The target is a ketosteroid isomerase-related protein from Streptosporangiaceae, and the sequence used here may be just one domain of it. Its binding site is mostly a surface of beta strands, with hydrophobic side chains in the middle and charged residues and loops around the edges.

Target sequence: MSVERSPQEAVTALYDAFLAGDFGAVELVLADDVQYTYLSGGPSPQRLTRRGKAEVRSFLMDISQQADLQDFSVHRILPSATTVVVQGSETARLKQQGIAVTSDWVQVFDVQAGAITHMAEYSIPVPSPTAES

Starting sequence of the 64-residue minibinder: MTNREFALEFFLEEARRIRDPEGREAIKEAAYDMMEILAELGFDPEDYLGLSVEEFYEEIERAL

Here is the predicted structure of the unmutated complex.
Amino acid sequence: MSVERSPQEAVTALYDAFLAGDFGAVELVLADDVQYTYLSGGPSPQRLTRRGKAEVRSFLMDISQQADLQDFSVHRILPSATTVVVQGSETARLKQQGIAVTSDWVQVFDVQAGAITHMAEYSIPVPSPTAES
Amino acid sequence: MTNREFALEFFLEEARRIRDPEGREAIKEAAYDMMEILAELGFDPEDYLGLSVEEFYEEIERAL
């Protein structure tokens, strides 16, 4: 029996580890040379890139320390032979600012030999559900 | 850089990078789903893109 994760299993393991705050487990599903590219639209556009599993793990850890995740929803998973495309949303309370930010996003992953080699994310901040209009 | 440029940059770069035919179809479906979700939340996707939703899909198709 192979212990090698399928592309979808690798992505699911990443999400489970992140949501549990288990950043050792996060690092175990990342390839040594993983690259993460993040693009955010909206009024203050952002682009960033992290390279290598240590940088990616640290970035994800920093996010978890700066924000309380209130909701994380996977709406669709579109796996293929080596690529996984995920559409979802999240609401996070920024600890320093004390405000909640809701975002819709698409994430794209490549998986080789059971490890994630590529992560790309496009995120759009949307009106908070708690902001009653 | 505008929201149009960010959305196009993401989907075009991923469409160009993915070699797996099913993965290329998946990124197209994700672009479609993102536009539908924006519309359901009350955002006008054309305001976000600066071009029609149909023109956005045509650009994605050209990259595939």
């Amino acid at each position: 029996m192979s212990v090698e994760r399928s592309p979808q299993e690798a992505v699911t393991a990443l999400y489970d580890a992140f949501l549990a705050g288990d950043f050792g487990a996060v690092e175990l599903v990342l390839a040594d040379d993983v690259q993460y590219t993040y693009l955010s639209g909206g009024p203050s556009p952002q682009r960033l890139t992290r390279r290598g599993k240590a940088e990616v793990r640290s970035f994800l850890m920093d996010i978890s320390q700066q924000a309380d995740l209130q909701d994380f929803s996977v709406h669709r998973i579109l796996p293929s032979a080596t690529t996984v495309v995920v559409q979802g949303s999240e609401t996070a309370r920024l600890k320093q600012q004390g405000i909640a930010v809701t975002s819709d996003w698409v994430q794209v992953f490549d998986v080789q030999a059971g490890a994630i080699t590529h992560m790309a994310e496009y995120s759009i901040p949307v009106p908070s559900p708690t902001a009653e209009s | 850089m505008t929201n149009r440029e960010f959305a196009l940059e993401f989907f075009l770069e991923e469409a160009r990078r993915i070699r797996d035919p099913e993965g290329r179809e998946a990124i197209k479906e994700a672009a479609y789903d993102m536009m539908e979700i924006l519309a359901e939340l009350g955002f006008d996707p054309e305001d976000y893109l600066g071009l029609s939703v149909e023109e956005f899909y045509e650009e994605i198709e050209r990259a595939l």

The binder meets the site mainly through its first two helices and the loop between them. All structures and outcomes here are model predictions, not experimental measurements. Each candidate carries one mutation in the binder and is compared with the baseline, the best design up to that point.

The first candidate changes Glu14 to Pro in helix 1, where the glutamate rests against the target's Val108 and Ala120 and hydrogen-bonds to its His118. The mutation appears neutral for predicted binding, and the baseline stays. Proline keeps only the Val108 contact. The hydrogen bond therefore seems dispensable here, even with a replacement that usually strains a helix.

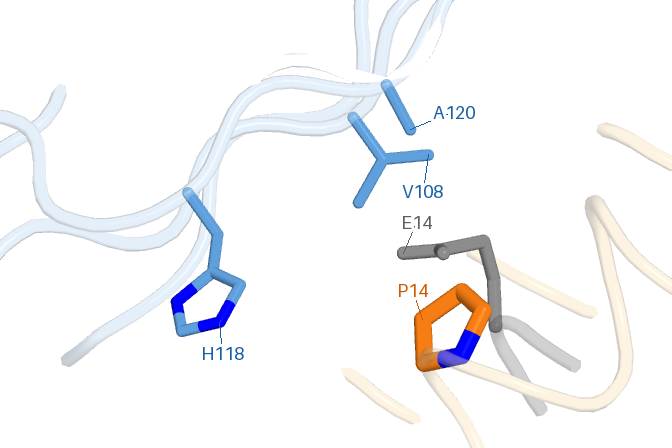
Glu14 to Pro beside the target's Val108, His118 and Ala120, with the old side chain gray, the new one orange and target residues blue. Each close-up shows one of several predicted models, with close polar atoms joined by dashes; the description keeps to bonds found in a majority of the models.

Next comes Met1 to Leu, at the binder's N-terminus, where methionine only grazes the target's Pro45 and Arg47. The predicted effect on binding is essentially nothing, so Met1 remains. Leucine just brushes Pro45, and exchanging hydrophobic side chains at such a loose contact probably changes little.

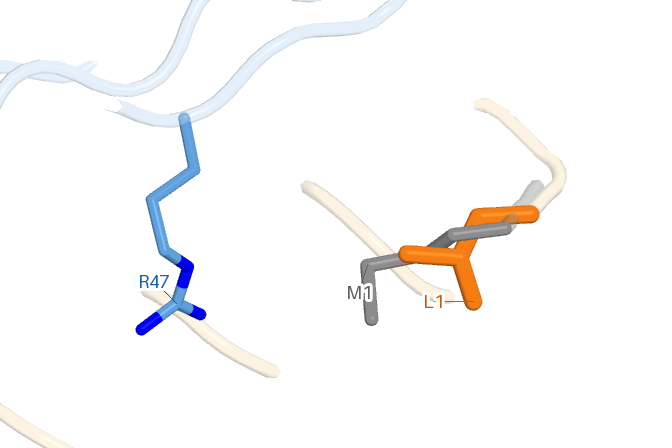
Met1 to Leu, with the target's Arg47.

Arg17 to Asp reverses a charge in helix 1. The arginine forms a salt bridge with the target's Asp110 and both hydrogen-bonds to and leans on its His118. This candidate is predicted to bind worse and is dropped. Aspartate finds no lasting partner, and the binder's Glu14 also loses its original contacts. A short, negative side chain can neither reach as far as arginine nor pair with Asp110, which likely explains the loss.

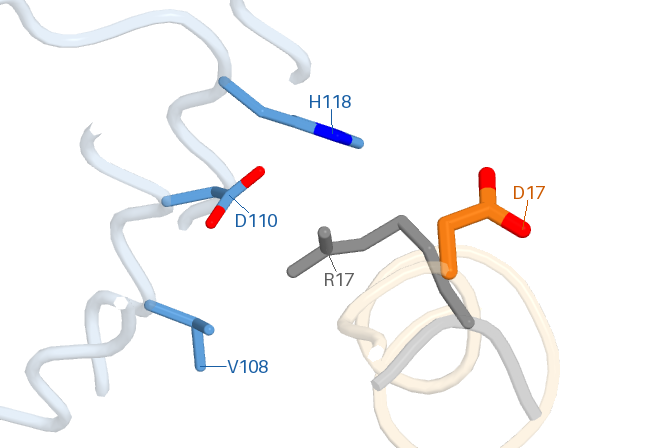
Arg17 to Asp, with the target's Val108, Asp110 and His118.

Asp20 to Tyr alters the loop between helices 1 and 2. The aspartate hydrogen-bonds to the target's Ser80 and to the backbone of Ala81 and Thr82, while lying against Ala81. In the model, this mutation severely compromises binding, and it is discarded. No reliable bound arrangement emerges, so there are no new contacts to inspect. A compact carboxylate can accept several hydrogen bonds from a loop at once, which a bulky ring presumably cannot imitate.

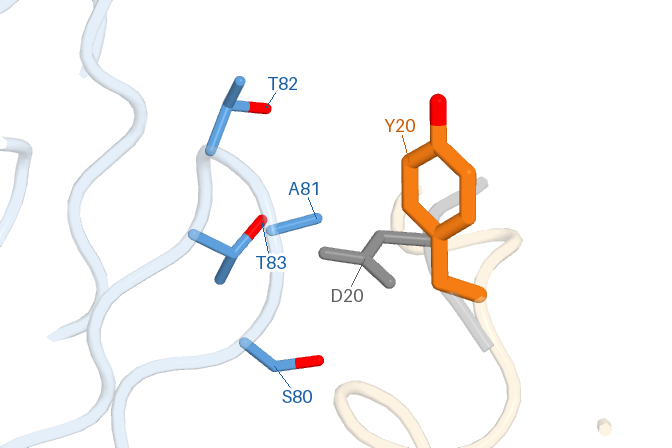
Asp20 to Tyr, with the target's Ser80, Ala81, Thr82 and Thr83.

Leu8 to Lys changes a helix 1 residue that has no consistent contact with the target. Relative to the baseline, predicted binding improves, and this candidate becomes the new baseline. Lysine does not engage the target either. Elsewhere, the binder's Phe6 gains a contact with the target's Tyr122, and the binder's Met34 loses one with Val106. These shifts do not clearly explain the gain, though lysine may suit a position away from the interface better than leucine.

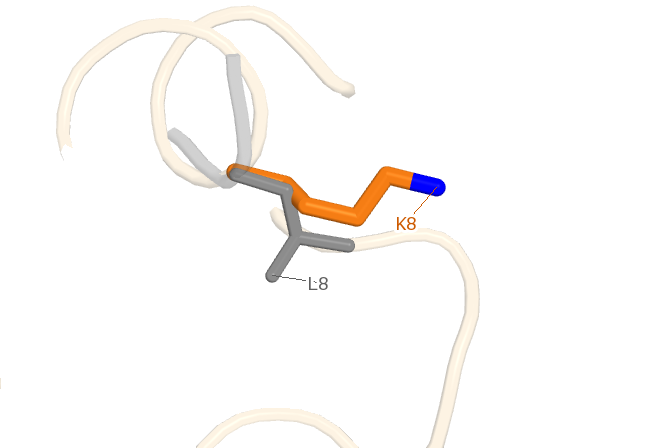
Leu8 to Lys, with no target residue near enough to be drawn.

Phe10 to Gln replaces a helix 1 ring that nestles among the target's Leu39, Val106, Val108, Ala120, Glu121 and Tyr122. The candidate is expected to bind far worse, so Phe10 stays. The model cannot place this binder on the target with confidence. Glutamine is smaller and polar, and would probably leave this largely hydrophobic patch poorly filled while burying an amide that needs hydrogen-bond partners.

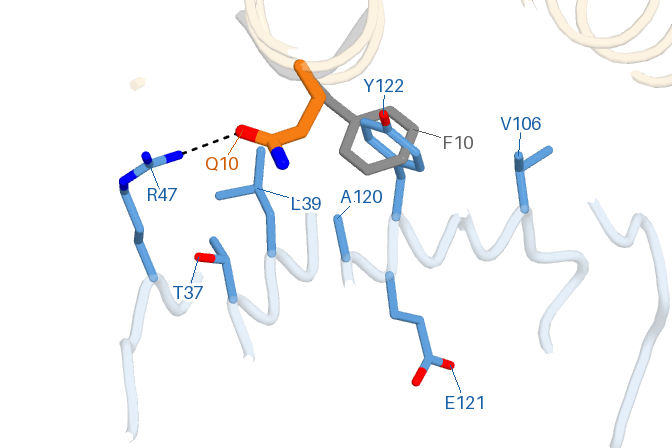
Phe10 to Gln, with target residues including Leu39, Val106, Ala120 and Tyr122.

One position earlier, the mutation is Glu9 to Lys. The glutamate lies against the target's Leu39 and makes a salt bridge with its Arg47. The change appears to weaken predicted binding sharply and is not kept. Lysine still sits against Arg47, but now two positive charges are side by side. Turning an attraction into a repulsion is the likely cause.

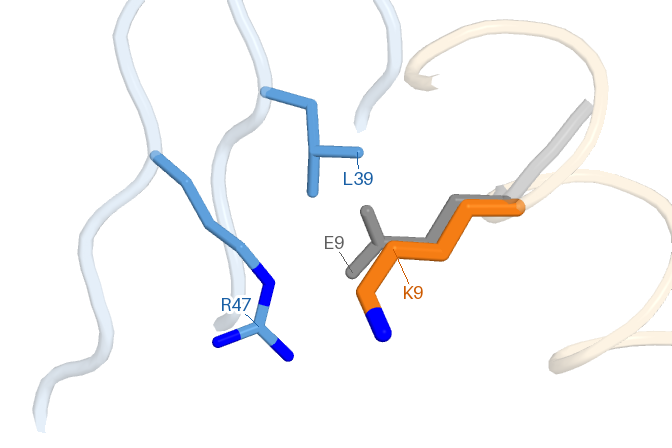
Glu9 to Lys, with the target's Leu39 and Arg47.

Thr2 to Trp puts a large ring near the N-terminus, where threonine makes only glancing contact with the target's Pro45. Computed binding is essentially unchanged, and so is the baseline. Tryptophan settles on no part of the target, although the binder's Asn3 picks up a contact with Pro45. Extra hydrophobic bulk seems to offer little without a surface to rest on.

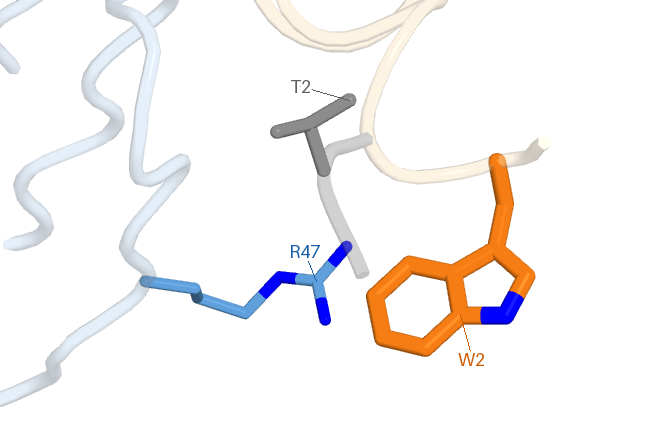
Thr2 to Trp, with the target's Arg47 and the old binder laid onto the new pose.

In helix 2, Leu38 to Arg replaces a side chain that sits against the target's Ile124. This interface is predicted to bind worse, and the leucine is retained. Arginine only skims the target's Asp104 and Val126, forming no salt bridge, and the binder's Met34 also slips off Ile124. The candidate apparently gives up hydrophobic packing without getting a useful charge pair in return.

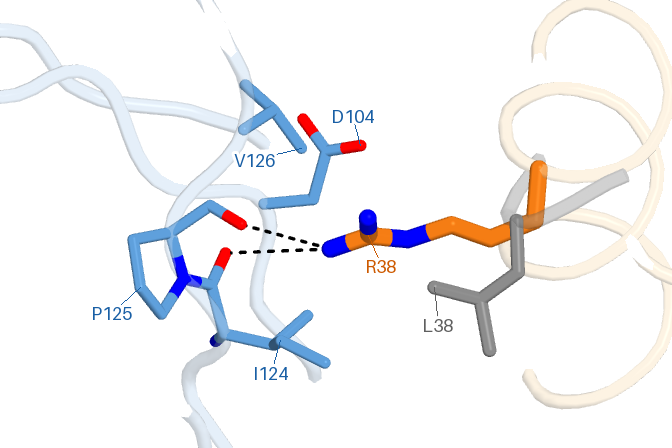
Leu38 to Arg, with the target's Asp104, Ile124, Pro125 and Val126.

Gly23 to Lys adds a long side chain early in helix 2, where glycine lightly touches the target's Ser80, Thr83 and Val85. According to the model, binding suffers greatly, so the mutation is set aside. The candidate has no dependable docked position. Glycine may make so little contact simply because it has no side chain, while its backbone sits too close to the target to leave room for lysine.

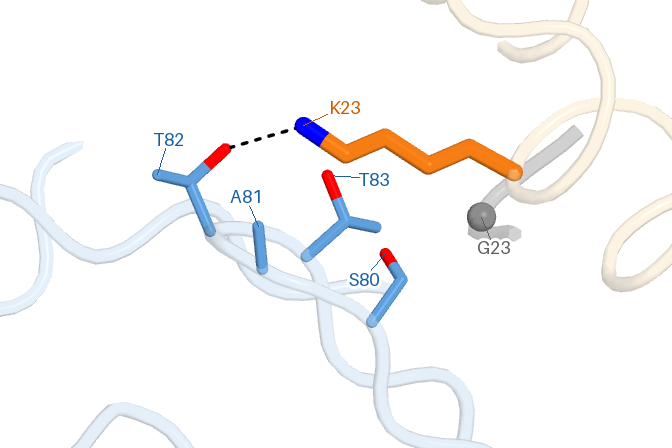
Gly23 to Lys, with the target's Ser80, Ala81, Thr82 and Thr83.

Phe6 to Tyr adds a hydroxyl to a helix 1 ring that currently touches the target's Leu39, Pro45, Gln46, Arg47 and Tyr122. The predicted effect is to improve binding, and Tyr6 joins Lys8 in the baseline. Tyrosine touches the same residues and shows no new hydrogen bond, so the contacts leave the gain unexplained. One possibility is that a more polar ring suits this partly polar edge of the site.

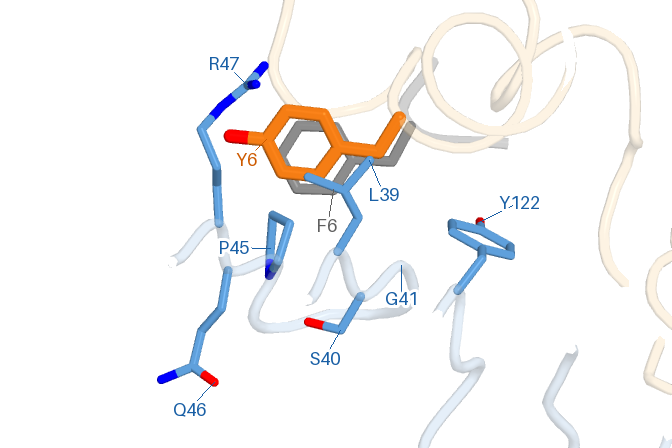
Phe6 to Tyr, with target residues including Leu39, Pro45, Gln46, Arg47 and Tyr122.

Glu13 to Arg reverses the charge of a helix 1 residue with no persistent target contact in the baseline. The candidate is predicted to bind better and takes over as the baseline. Arginine hydrogen-bonds to the target's Thr37, and the binder's Met1 and Arg4 settle against the target's Pro43 and Pro45, while a few contacts elsewhere disappear. The long side chain probably helps by reaching a polar partner that glutamate leaves unused.

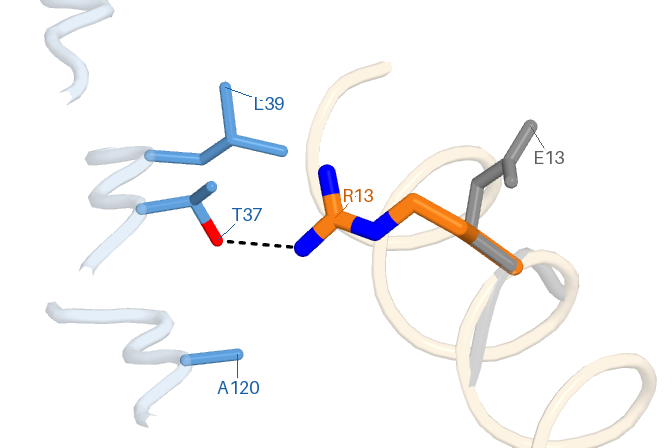
Glu13 to Arg, with the target's Thr37, Leu39 and Ala120.

Met34 to Arg changes a helix 2 residue now resting on the target's Trp105 and Tyr122. The mutation appears to compromise predicted binding and is not carried forward. Yet arginine hydrogen-bonds to the target's Gln87, forms a salt bridge with Asp104 and lies against Val106, Tyr122 and Ile124. These contacts alone do not explain the result. Stripping water from a charge in hydrophobic surroundings may cost more than the new bonds repay, and the binder's Met1 and Arg4 also lose their proline contacts.

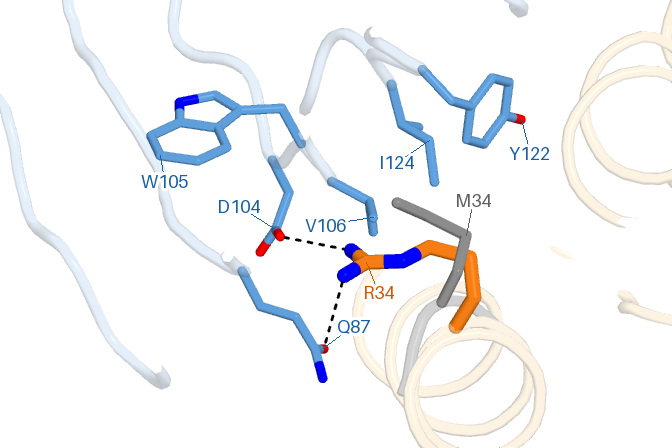
Met34 to Arg, with the target's Gln87, Asp104, Trp105, Val106, Tyr122 and Ile124.

Glu14 to Lys revisits a glutamate that, in this baseline, touches the target's Val108 and hydrogen-bonds to its His118. Predicted binding falls steeply, and Glu14 stays. The model finds no convincing way to dock the candidate. Since proline is tolerated here in the starting design, the missing hydrogen bond is unlikely to be the whole reason. Lysine's length or charge is a better suspect, particularly between the binder's own Arg13 and Arg17.

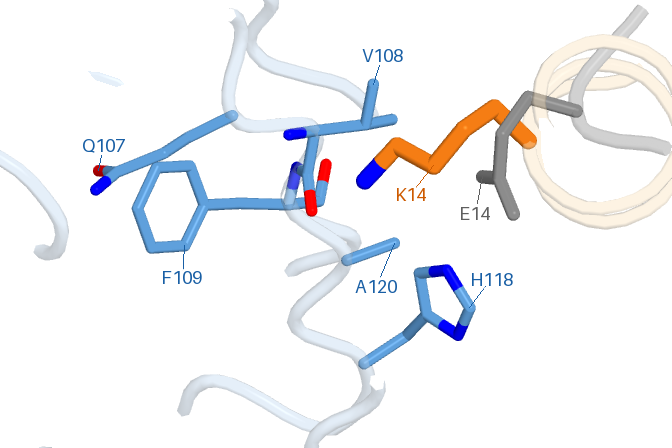
Glu14 to Lys, laid onto the earlier design's pose, with target residues including Val108, His118 and Ala120.

Glu9 to Val puts a small hydrophobic residue where glutamate touches the target's Leu39 and pairs with its Arg47. The candidate is expected to bind worse and is dropped. Valine keeps the Leu39 contact but cannot make the salt bridge. Together with the lysine result, this suggests that removing the negative charge is costly and reversing it is costlier still.

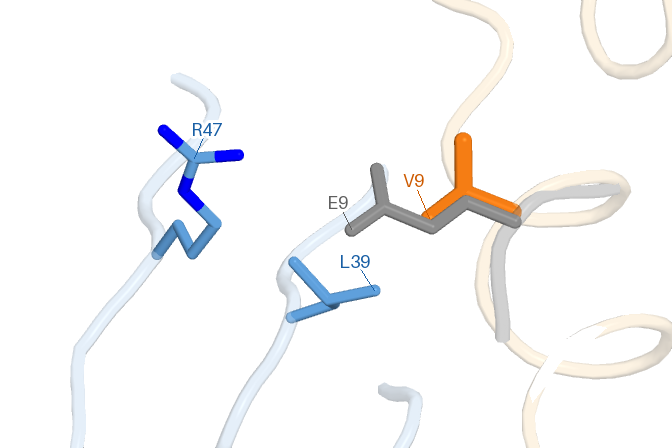
Glu9 to Val, with the target's Leu39 and Arg47.

Ala26 to Gly removes a methyl group in helix 2 that fits against the target's Leu78 and Val85. The model indicates a large loss of binding, so alanine remains. Glycine hardly reaches either residue, and contacts fade farther away too, including the hydrogen bond from the binder's Glu14 to the target's His118. The methyl probably helps seat the helix, and glycine's flexibility may also destabilize it.

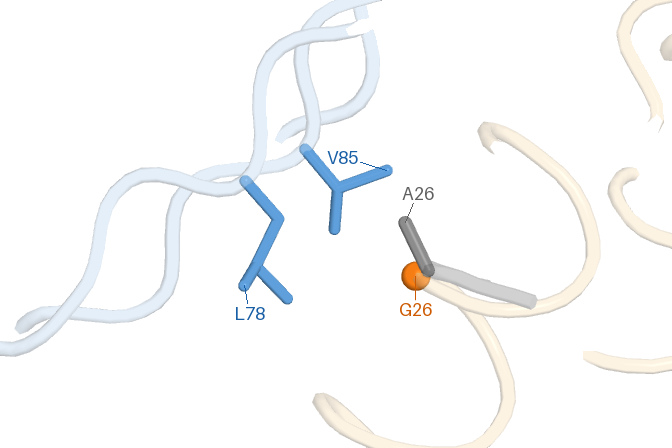
Ala26 to Gly, with the target's Leu78 and Val85.

Asp20 to Trp returns to the binder's connecting loop, where aspartate lies against the target's Ser80 and Ala81 and hydrogen-bonds to Ser80 and the backbone of Ala81 and Thr82. Predicted binding is greatly reduced, and the baseline stands. As with tyrosine, no trustworthy complex emerges. Both rings remove the carboxylate and add bulk, so lost hydrogen bonds, crowding or both could be responsible.

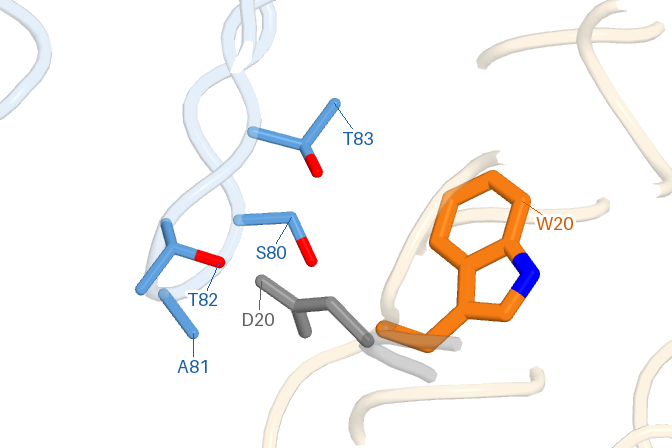
Asp20 to Trp, with the target's Ser80, Ala81, Thr82 and Thr83.

The best design overall combines Leu8 to Lys, Phe6 to Tyr and Glu13 to Arg, all in helix 1. It is predicted to bind far better than the starting design, and its interface is modelled with confidence.

Final sequence: MTNREYAKEFFLREARRIRDPEGREAIKEAAYDMMEILAELGFDPEDYLGLSVEEFYEEIERAL

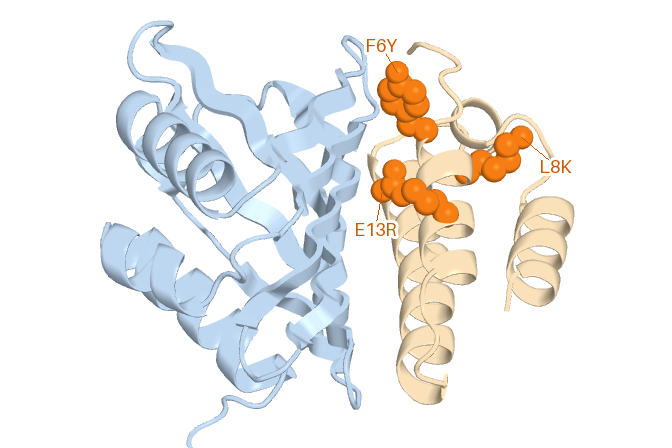
The whole final complex, with the target pale blue, the binder pale orange and the side chains that differ from the start shown as orange spheres.

For this target, the predictions favor a hydrophobic center with well-matched polar groups around it. The binder's Phe10 supplies an aromatic ring for the target's Val106, Val108, Ala120 and Tyr122, while uncharged, hydrophobic side chains at binder positions 34 and 38 cover Tyr122 and Ile124. Near the target's Ser80, Leu78 and Val85, the close fit appears to suit glycine at binder position 23 and alanine at 26.

Around that center, the predictions favor a negative charge at binder position 9 for the target's Arg47, arginine at 17 for Asp110 and His118, and aspartate at 20 for the loop from Ser80 to Thr82. They also prefer arginine at binder position 13 to reach the target's Thr37 and, for less clear reasons, tyrosine at 6 and lysine at 8. Binder positions 1 and 2 seem tolerant. The changes they disfavor are polar or charged replacements in the hydrophobic center, charge reversals at 9, 14 or 17, bulky side chains at 20 or 23, and removal of the methyl group at 26.